How do two helices get a grip on a surface that mixes loops, aromatic rings, greasy leucines and charges of both signs? That is the chemical problem posed by this site on a protein-tyrosine-phosphatase from Victivallales. Every structure and outcome here is computed, with a prediction rather than an assay deciding each verdict.

The target: MRILFVCTGNSCRSPMAELYFEELCRKAGRDDIDVRSAGTCAWDGGRISAPAAAVMRELGIDGGTFRSARLTDSLAAGFDLIVAMTRGHASDIQLLCPSSAGKVRLLLEFDGGGDVPDPYGGSVEHYRRVFESMRPALENLASFVMNSK

The starting minibinder: MSERQREEAEELLEDADRQVQEFGEEILRLARRHRGRDGRAERRLLRIHETLLEDAHEFLREERERIAQ

Co-folded model of the target and the binder:
Amino acid sequence: MRILFVCTGNSCRSPMAELYFEELCRKAGRDDIDVRSAGTCAWDGGRISAPAAAVMRELGIDGGTFRSARLTDSLAAGFDLIVAMTRGHASDIQLLCPSSAGKVRLLLEFDGGGDVPDPYGGSVEHYRRVFESMRPALENLASFVMNSK
Amino acid sequence: MSERQREEAEELLEDADRQVQEFGEEILRLARRHRGRDGRAERRLLRIHETLLEDAHEFLREERERIAQ
């Protein structure tokens, strides 16, 4: 199972989702689940933003090796599930990645619905609140994925 | 380059990166408005999005490497 998290810049929301989901898989002994993220307007090789890295560090998760990726149709085609942070991102994936339109899910459909807010420009505390809004959905998604055939 | 100069240069590149992302988002919004109405315009806007982001990000990558030296 290969999962791709998508936001705009691949520096804030989707890196936190990737790193946390990867940690959930590691703790469950699931090395058969590959987790990545990408951005609709990102480039390859960028670093996680400092506030996002700080939130991950509070959880004991090292974001120092994270590198961003640009979302392309070719990249998305290699994944089984594409998880959008917002409805806007889901619409952008439909435009940018037509080969993968049937694989798109919203993160927060796994916890009450809605969009993940953009923390950009905020404090570490704001990033932490945004991460906490994602955390139950990531845990529910992990259960969903790990219980799939 | 001094540590202060490096920090200032890095801040400018971060700001530029954010502006490129915002412009990219606007191009996608325009492309979405044409979806199902004018396929030629939609496809052209998606190509502009791809080309602009590739060129802008290549420049930003090169400048970050230069500053790191």

Every change is to the binder. Each candidate is built on and compared with the reference, the best design so far.

Problem: Categorise Arg18Tyr with His57Ala: affinity-enhancing, affinity-reducing or affinity-neutral?

Solution: Affinity-enhancing, as predicted, so this becomes the reference. On the first helix, Tyr18 packs against the target's Tyr120, as arginine did. On the second, Ala57 gives up a hydrogen bond to the backbone of target Ala42 but still touches target Trp43, which binder Val20 and Gln21 now reach too. A smaller side chain may let that ring settle in, though either change could explain the gain.

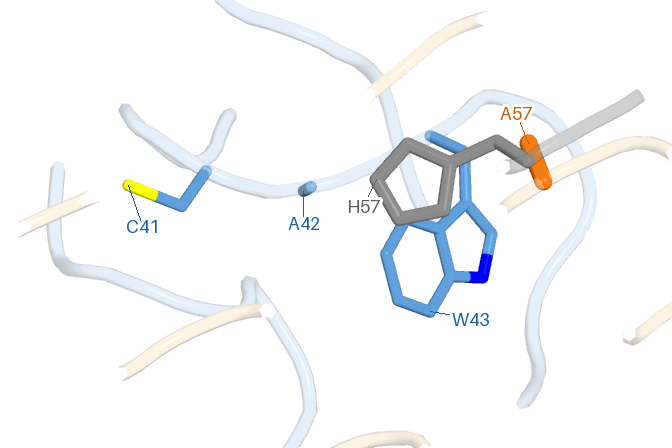
His57Ala beside target Cys41, Ala42 and Trp43, with the old side chain gray, the new one orange and the target's residues blue. The close-ups each come from a single predicted structure, whose polar contacts are dashed; the text follows the consensus of the predictions, so the two can differ.

Problem: Does combining Glu25Arg, Arg35Lys, Glu42Asn and Leu53Val help or hurt binding?

Solution: It hurts badly in the prediction. Arg25 lacks glutamate's hydrogen bond to target Thr8, Lys35 loses the bond to the backbone of target Gln94, and Asn42 only grazes target Leu95. Val53 still meets target Cys41 and Arg70. With several contacts fading together, blame cannot be assigned.

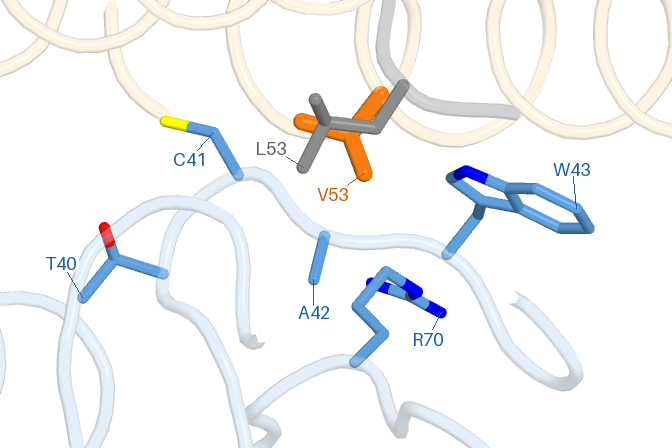
Leu53Val near target Cys41, Trp43 and Arg70.

Problem: Is Asp17Gln an upgrade?

Solution: More of a sidegrade in predicted binding, so the reference stays. Either side chain rests on target Trp43, suggesting that the charge matters little here. Binder Gln21 gains a hydrogen bond to the backbone of target Cys41 without evident benefit.

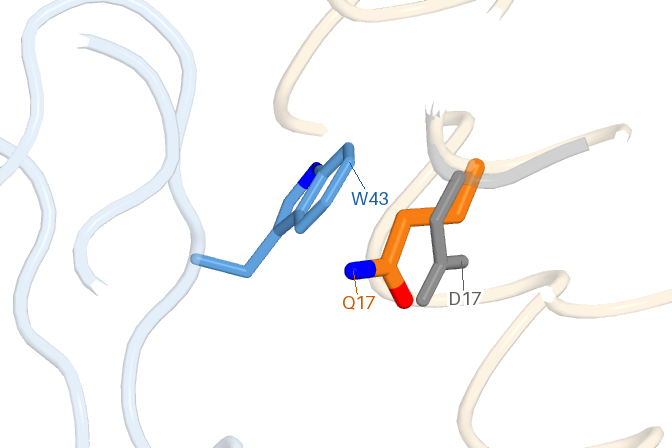
Asp17Gln beside target Trp43.

Problem: Would I regret ordering Asp15His with Leu28Gln?

Solution: Probably; predicted binding gets far worse, and no reliable bound arrangement emerges. Asp15 only brushed target Tyr120, whereas Leu28 lay against target Asp92 and Leu96. Putting a polar amide against that leucine is the likelier culprit, although neither change is tried alone.

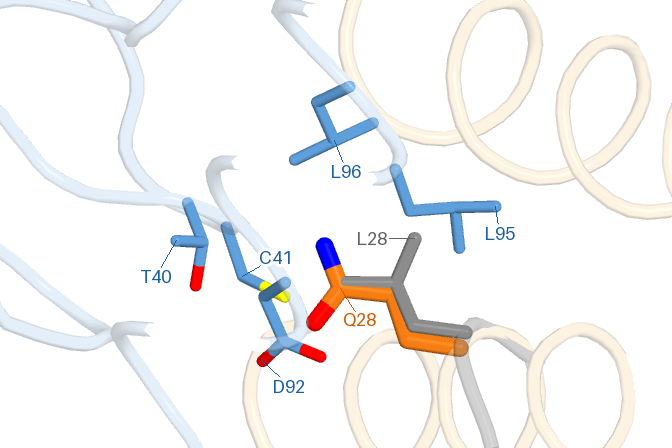
Leu28Gln near target Asp92, Leu95 and Leu96.

Problem: What happens to binding with Tyr18His?

Solution: Nothing much is predicted, and Tyr18 stays. Histidine also packs on target Tyr120, so a smaller ring seems adequate in this setting.

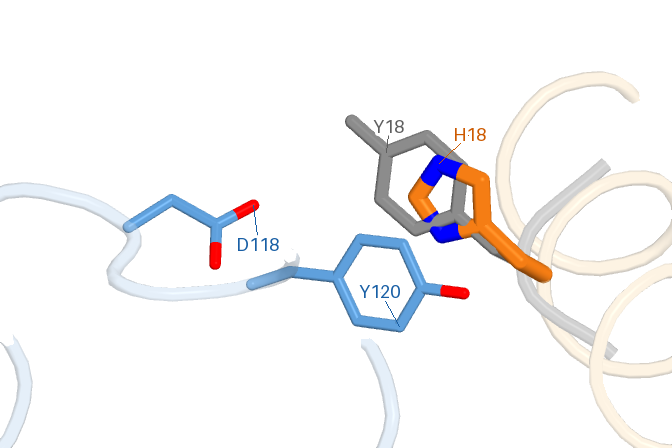
Tyr18His beside target Asp118 and Tyr120.

Problem: Imagine a binder differing from the reference only by Arg35Glu. How would its affinity compare?

Solution: Its predicted affinity is lower. From the loop between the binder's helices, Arg35 donates a hydrogen bond to the backbone of target Gln94. Glutamate still touches target Leu95, but its carboxylate cannot donate that bond, which plausibly explains the loss.

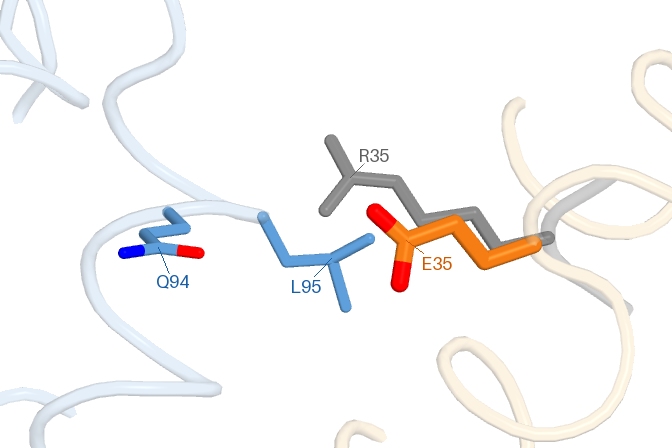
Arg35Glu beside target Gln94 and Leu95.

Problem: How would you categorise the effect of Glu54Asn with Ala57Leu on affinity?

Solution: Affinity-reducing, by prediction. Asn54 trades a salt bridge with target Arg70 for a hydrogen bond. Leu57 reaches target Ala42 and Trp43, but binder Asp17, Val20 and Gln21 stop packing on that tryptophan. Crowding may be responsible, and new hydrogen bonds from the first helix do not compensate.

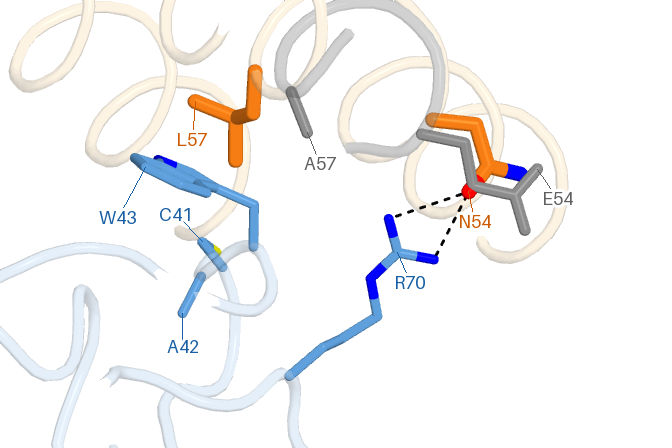
Ala57Leu and Glu54Asn near target Ala42, Trp43 and Arg70.

Problem: Do Asp17Gln, Glu22Gln, Glu25Ala and Glu50Asp together help or hurt binding?

Solution: They are predicted to help, and all four enter the reference. Gln22 removes a negative charge near target Asp118, to which binder Tyr18 now hydrogen-bonds. Asp50 takes over the salt bridge to target Arg70 from binder Glu54. Gln17 stays on target Trp43, while Ala25 surrenders the bond to target Thr8. Relieved repulsion is a reasonable guess, but the credit cannot be divided.

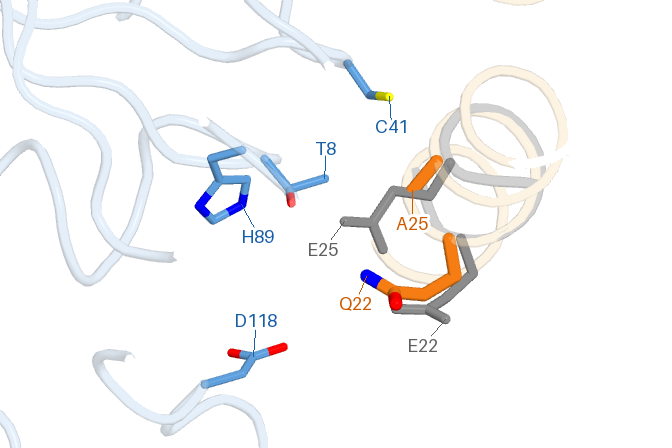
Glu25Ala and Glu22Gln near target Thr8, Cys41 and Asp118.

Problem: Is Tyr18Phe with Gly24Ile an upgrade?

Solution: No, a predicted downgrade. Phe18 keeps its contact with target Tyr120 but has no hydroxyl to offer target Asp118. Ile24 adds bulk against target Cys41, which glycine scarcely reached, and binder Arg35 loses its bond to target Gln94. Either change could be costly.

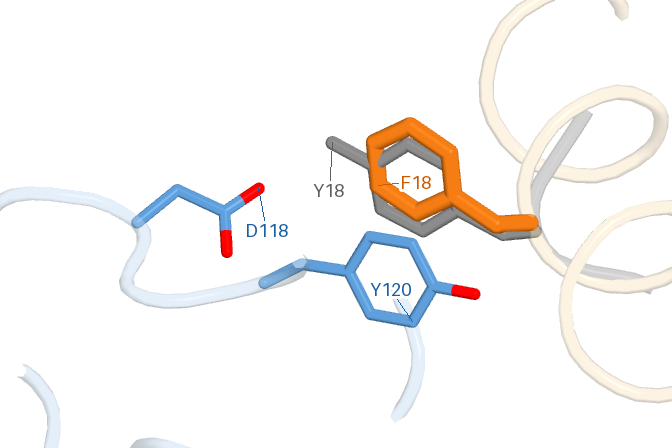
Tyr18Phe beside target Asp118 and Tyr120.

Problem: Would I regret ordering Tyr18His, Gln21Tyr, His49Ile and Asp50Trp together?

Solution: Probably; modelled binding is much worse, with no dependable placement on the target. The original side chains all made polar links to it: Tyr18 to Asp118, Gln21 to the Cys41 backbone, His49 to the Thr40 backbone and Asp50 to Arg70. Replacing them together, mostly with bulky or greasy groups, may remove too many anchors.

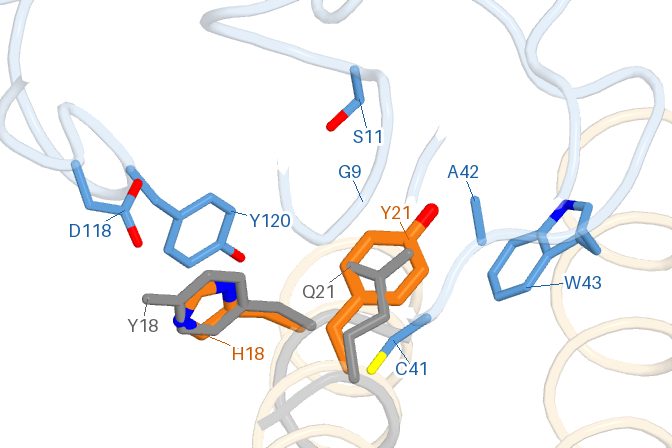
Gln21Tyr and Tyr18His near target Cys41, Trp43, Asp118 and Tyr120.

Problem: What happens to binding with Glu14Tyr, Asp15Asn, Tyr18Gln and Leu53Ala?

Solution: It is predicted to weaken sharply, and the complex cannot be modelled with confidence. Binder Glu14 and Asp15 only skimmed target Tyr120. The likelier losses are Tyr18's ring and Leu53, which spanned target Cys41, Trp43 and Arg70, a reach alanine lacks.

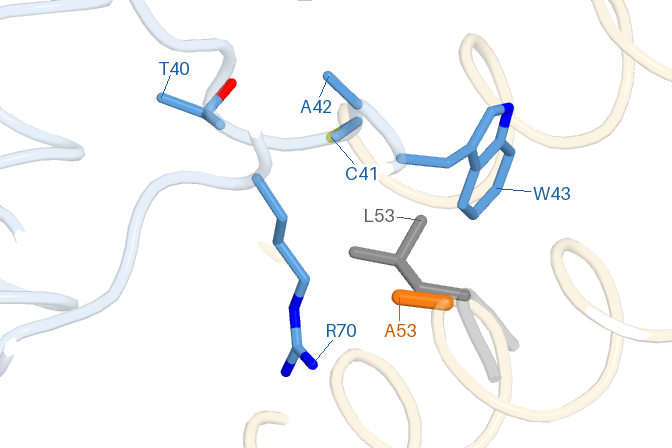
Leu53Ala near target Cys41, Trp43 and Arg70.

Problem: Imagine changing only Glu54Asp. How would affinity compare?

Solution: Predicted affinity is comparable, so Glu54 stays. Aspartate forms a salt bridge with target Arg70, which glutamate now hardly touches. Binder Asp50 already pairs with that arginine, so another partner may add little.

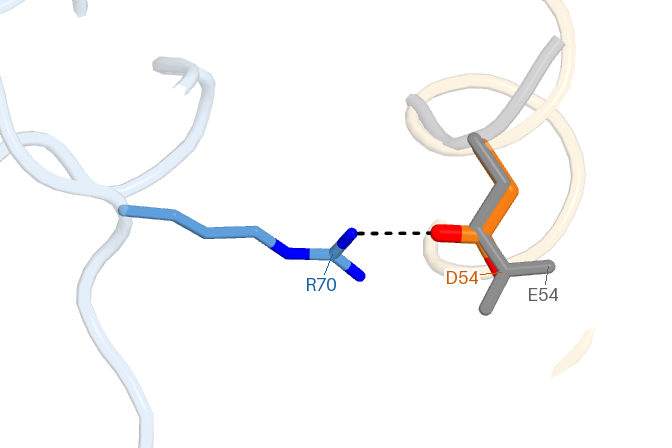
Glu54Asp beside target Arg70.

Problem: Is Asp15Leu with Gln21Ile affinity-enhancing, affinity-reducing or affinity-neutral?

Solution: It is computed to reduce affinity. Leu15 finds no lasting contact. Ile21 packs on target Gly9 and Trp43 but cannot replace glutamine's hydrogen bond to the backbone of target Cys41, and binder Tyr18 lets go of target Asp118. Greasy side chains appear to be poor substitutes here.

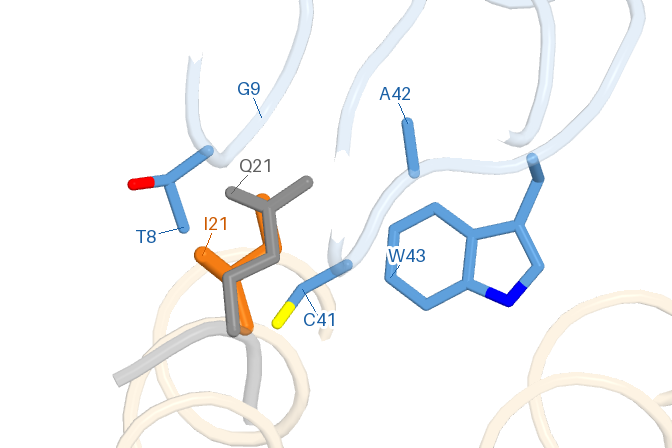
Gln21Ile near target Gly9, Cys41 and Trp43.

Problem: Does Glu54Gln with Ala57Phe help or hurt binding?

Solution: It hurts, in the prediction. Gln54 stays at the fringe of target Arg70. Phe57 covers target Cys41, Ala42 and Trp43, but binder Val20 and Gln21 lose the tryptophan, and Gln21 loses its backbone bond. As with leucine, bulk at position 57 seems to displace other contacts.

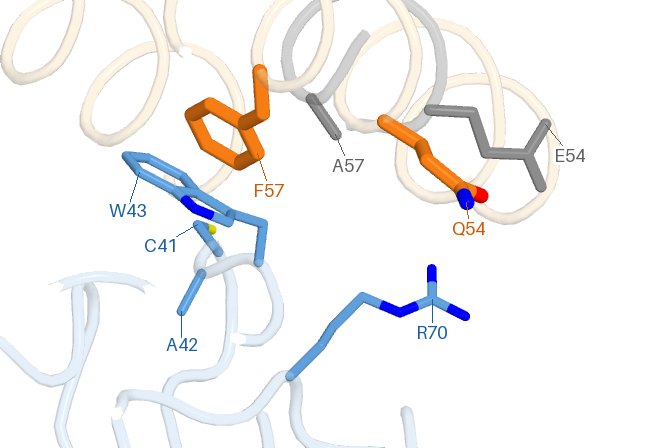
Ala57Phe and Glu54Gln near target Cys41, Ala42, Trp43 and Arg70.

Problem: Is Glu14Asp an upgrade?

Solution: Yes, a predicted upgrade, and it joins the reference. Glutamate hardly met target Tyr120, whereas Asp14 hydrogen-bonds to it through the binder's backbone. The shorter side chain may allow a closer approach. Binder Val20's packing and Leu53's backbone bond with target Trp43 both disappear, so contacts only partly explain the gain.

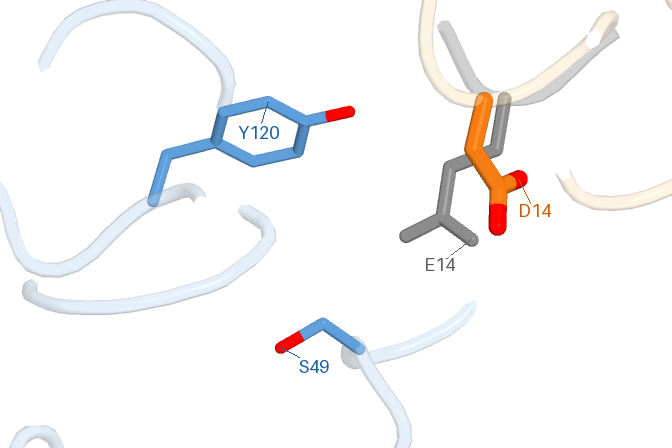
Glu14Asp near target Ser49 and Tyr120.

Problem: Would I regret ordering Tyr18Gly with Gly24Trp?

Solution: Probably; expected binding falls steeply. Gly18 loses the bond to target Asp118 and nearly all contact with target Tyr120, and glycine also tends to loosen helices. Trp24 presses on target Cys41, perhaps acting as a wedge, since binder Gln21 no longer packs there and Leu53 leaves target Trp43.

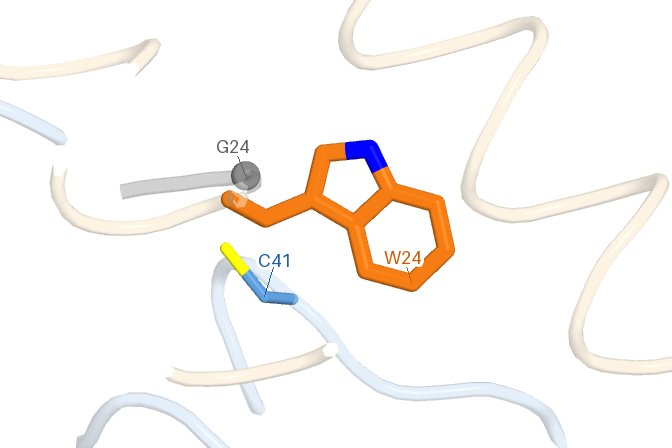
Gly24Trp beside target Cys41.

Problem: What happens to binding with Asp15Tyr, Glu42Ser, Leu53Ala and Ala57Met?

Solution: It gets far weaker in the prediction. Tyr15 drops the hydrogen bond that aspartate now makes to target Tyr120, and Ser42 leaves target Leu95. Ala53 keeps only target Arg70. Met57 spreads over target Cys41, Ala42 and Trp43, while binder Gln21 again loses the tryptophan. Any of these could contribute.

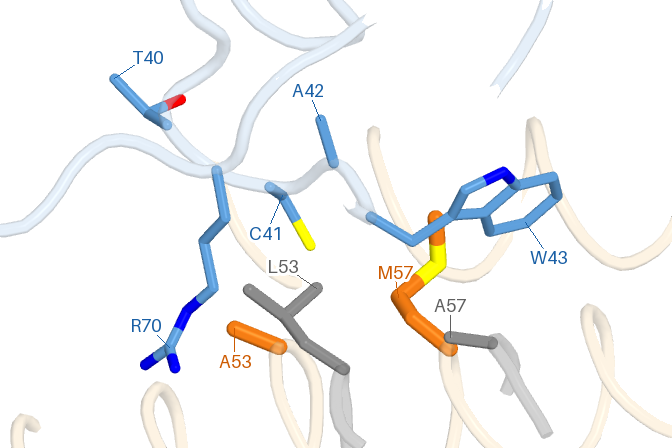
Leu53Ala and Ala57Met near target Cys41, Trp43 and Arg70.

The best design carries Glu14Asp, Asp17Gln, Arg18Tyr, Glu22Gln, Glu25Ala, Glu50Asp and His57Ala. It is predicted to bind far better than the start, with a confidently modelled interface.

Its sequence: MSERQREEAEELLDDAQYQVQQFGAEILRLARRHRGRDGRAERRLLRIHDTLLEDAAEFLREERERIAQ

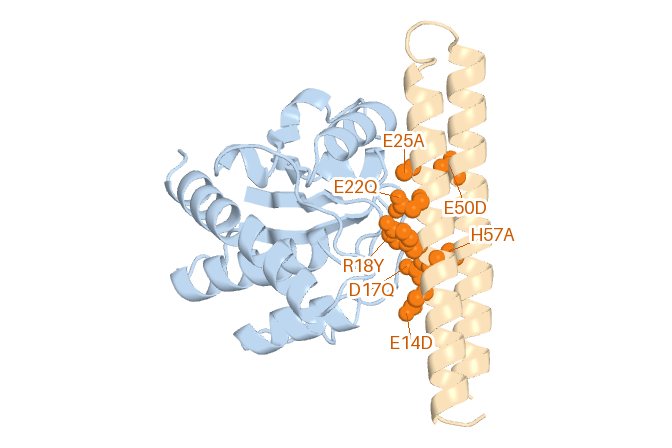
The final complex, with the target pale blue, the binder pale orange and side chains that differ from the start as orange spheres.

What does this target want? Around its Trp43 and Cys41, the predictions favor leucine at binder position 53, a small residue at 57 and a glutamine at 21 that both packs and hydrogen-bonds. At its Tyr120 and Asp118, they favor aspartates at binder positions 14 and 15, a ring at 18, preferably one able to donate a hydrogen bond, and a neutral residue at 22.

On the target's helical patch, the favored binder keeps Leu28 against Leu96, Leu46 and Glu42 against Leu95, Arg32 paired with Asp92, and Arg35 bonded to the Gln94 backbone. Binder His49 holds the backbone of target Thr40, and one acidic partner, Asp50, seems enough for target Arg70.

The predictions argue against glutamate at binder position 35. More tentatively, because these changes only appear in combinations, they disfavor bulk at 24 or 57, a smaller residue at 53, a polar one at 28, and trading hydrogen-bonding side chains for greasy ones.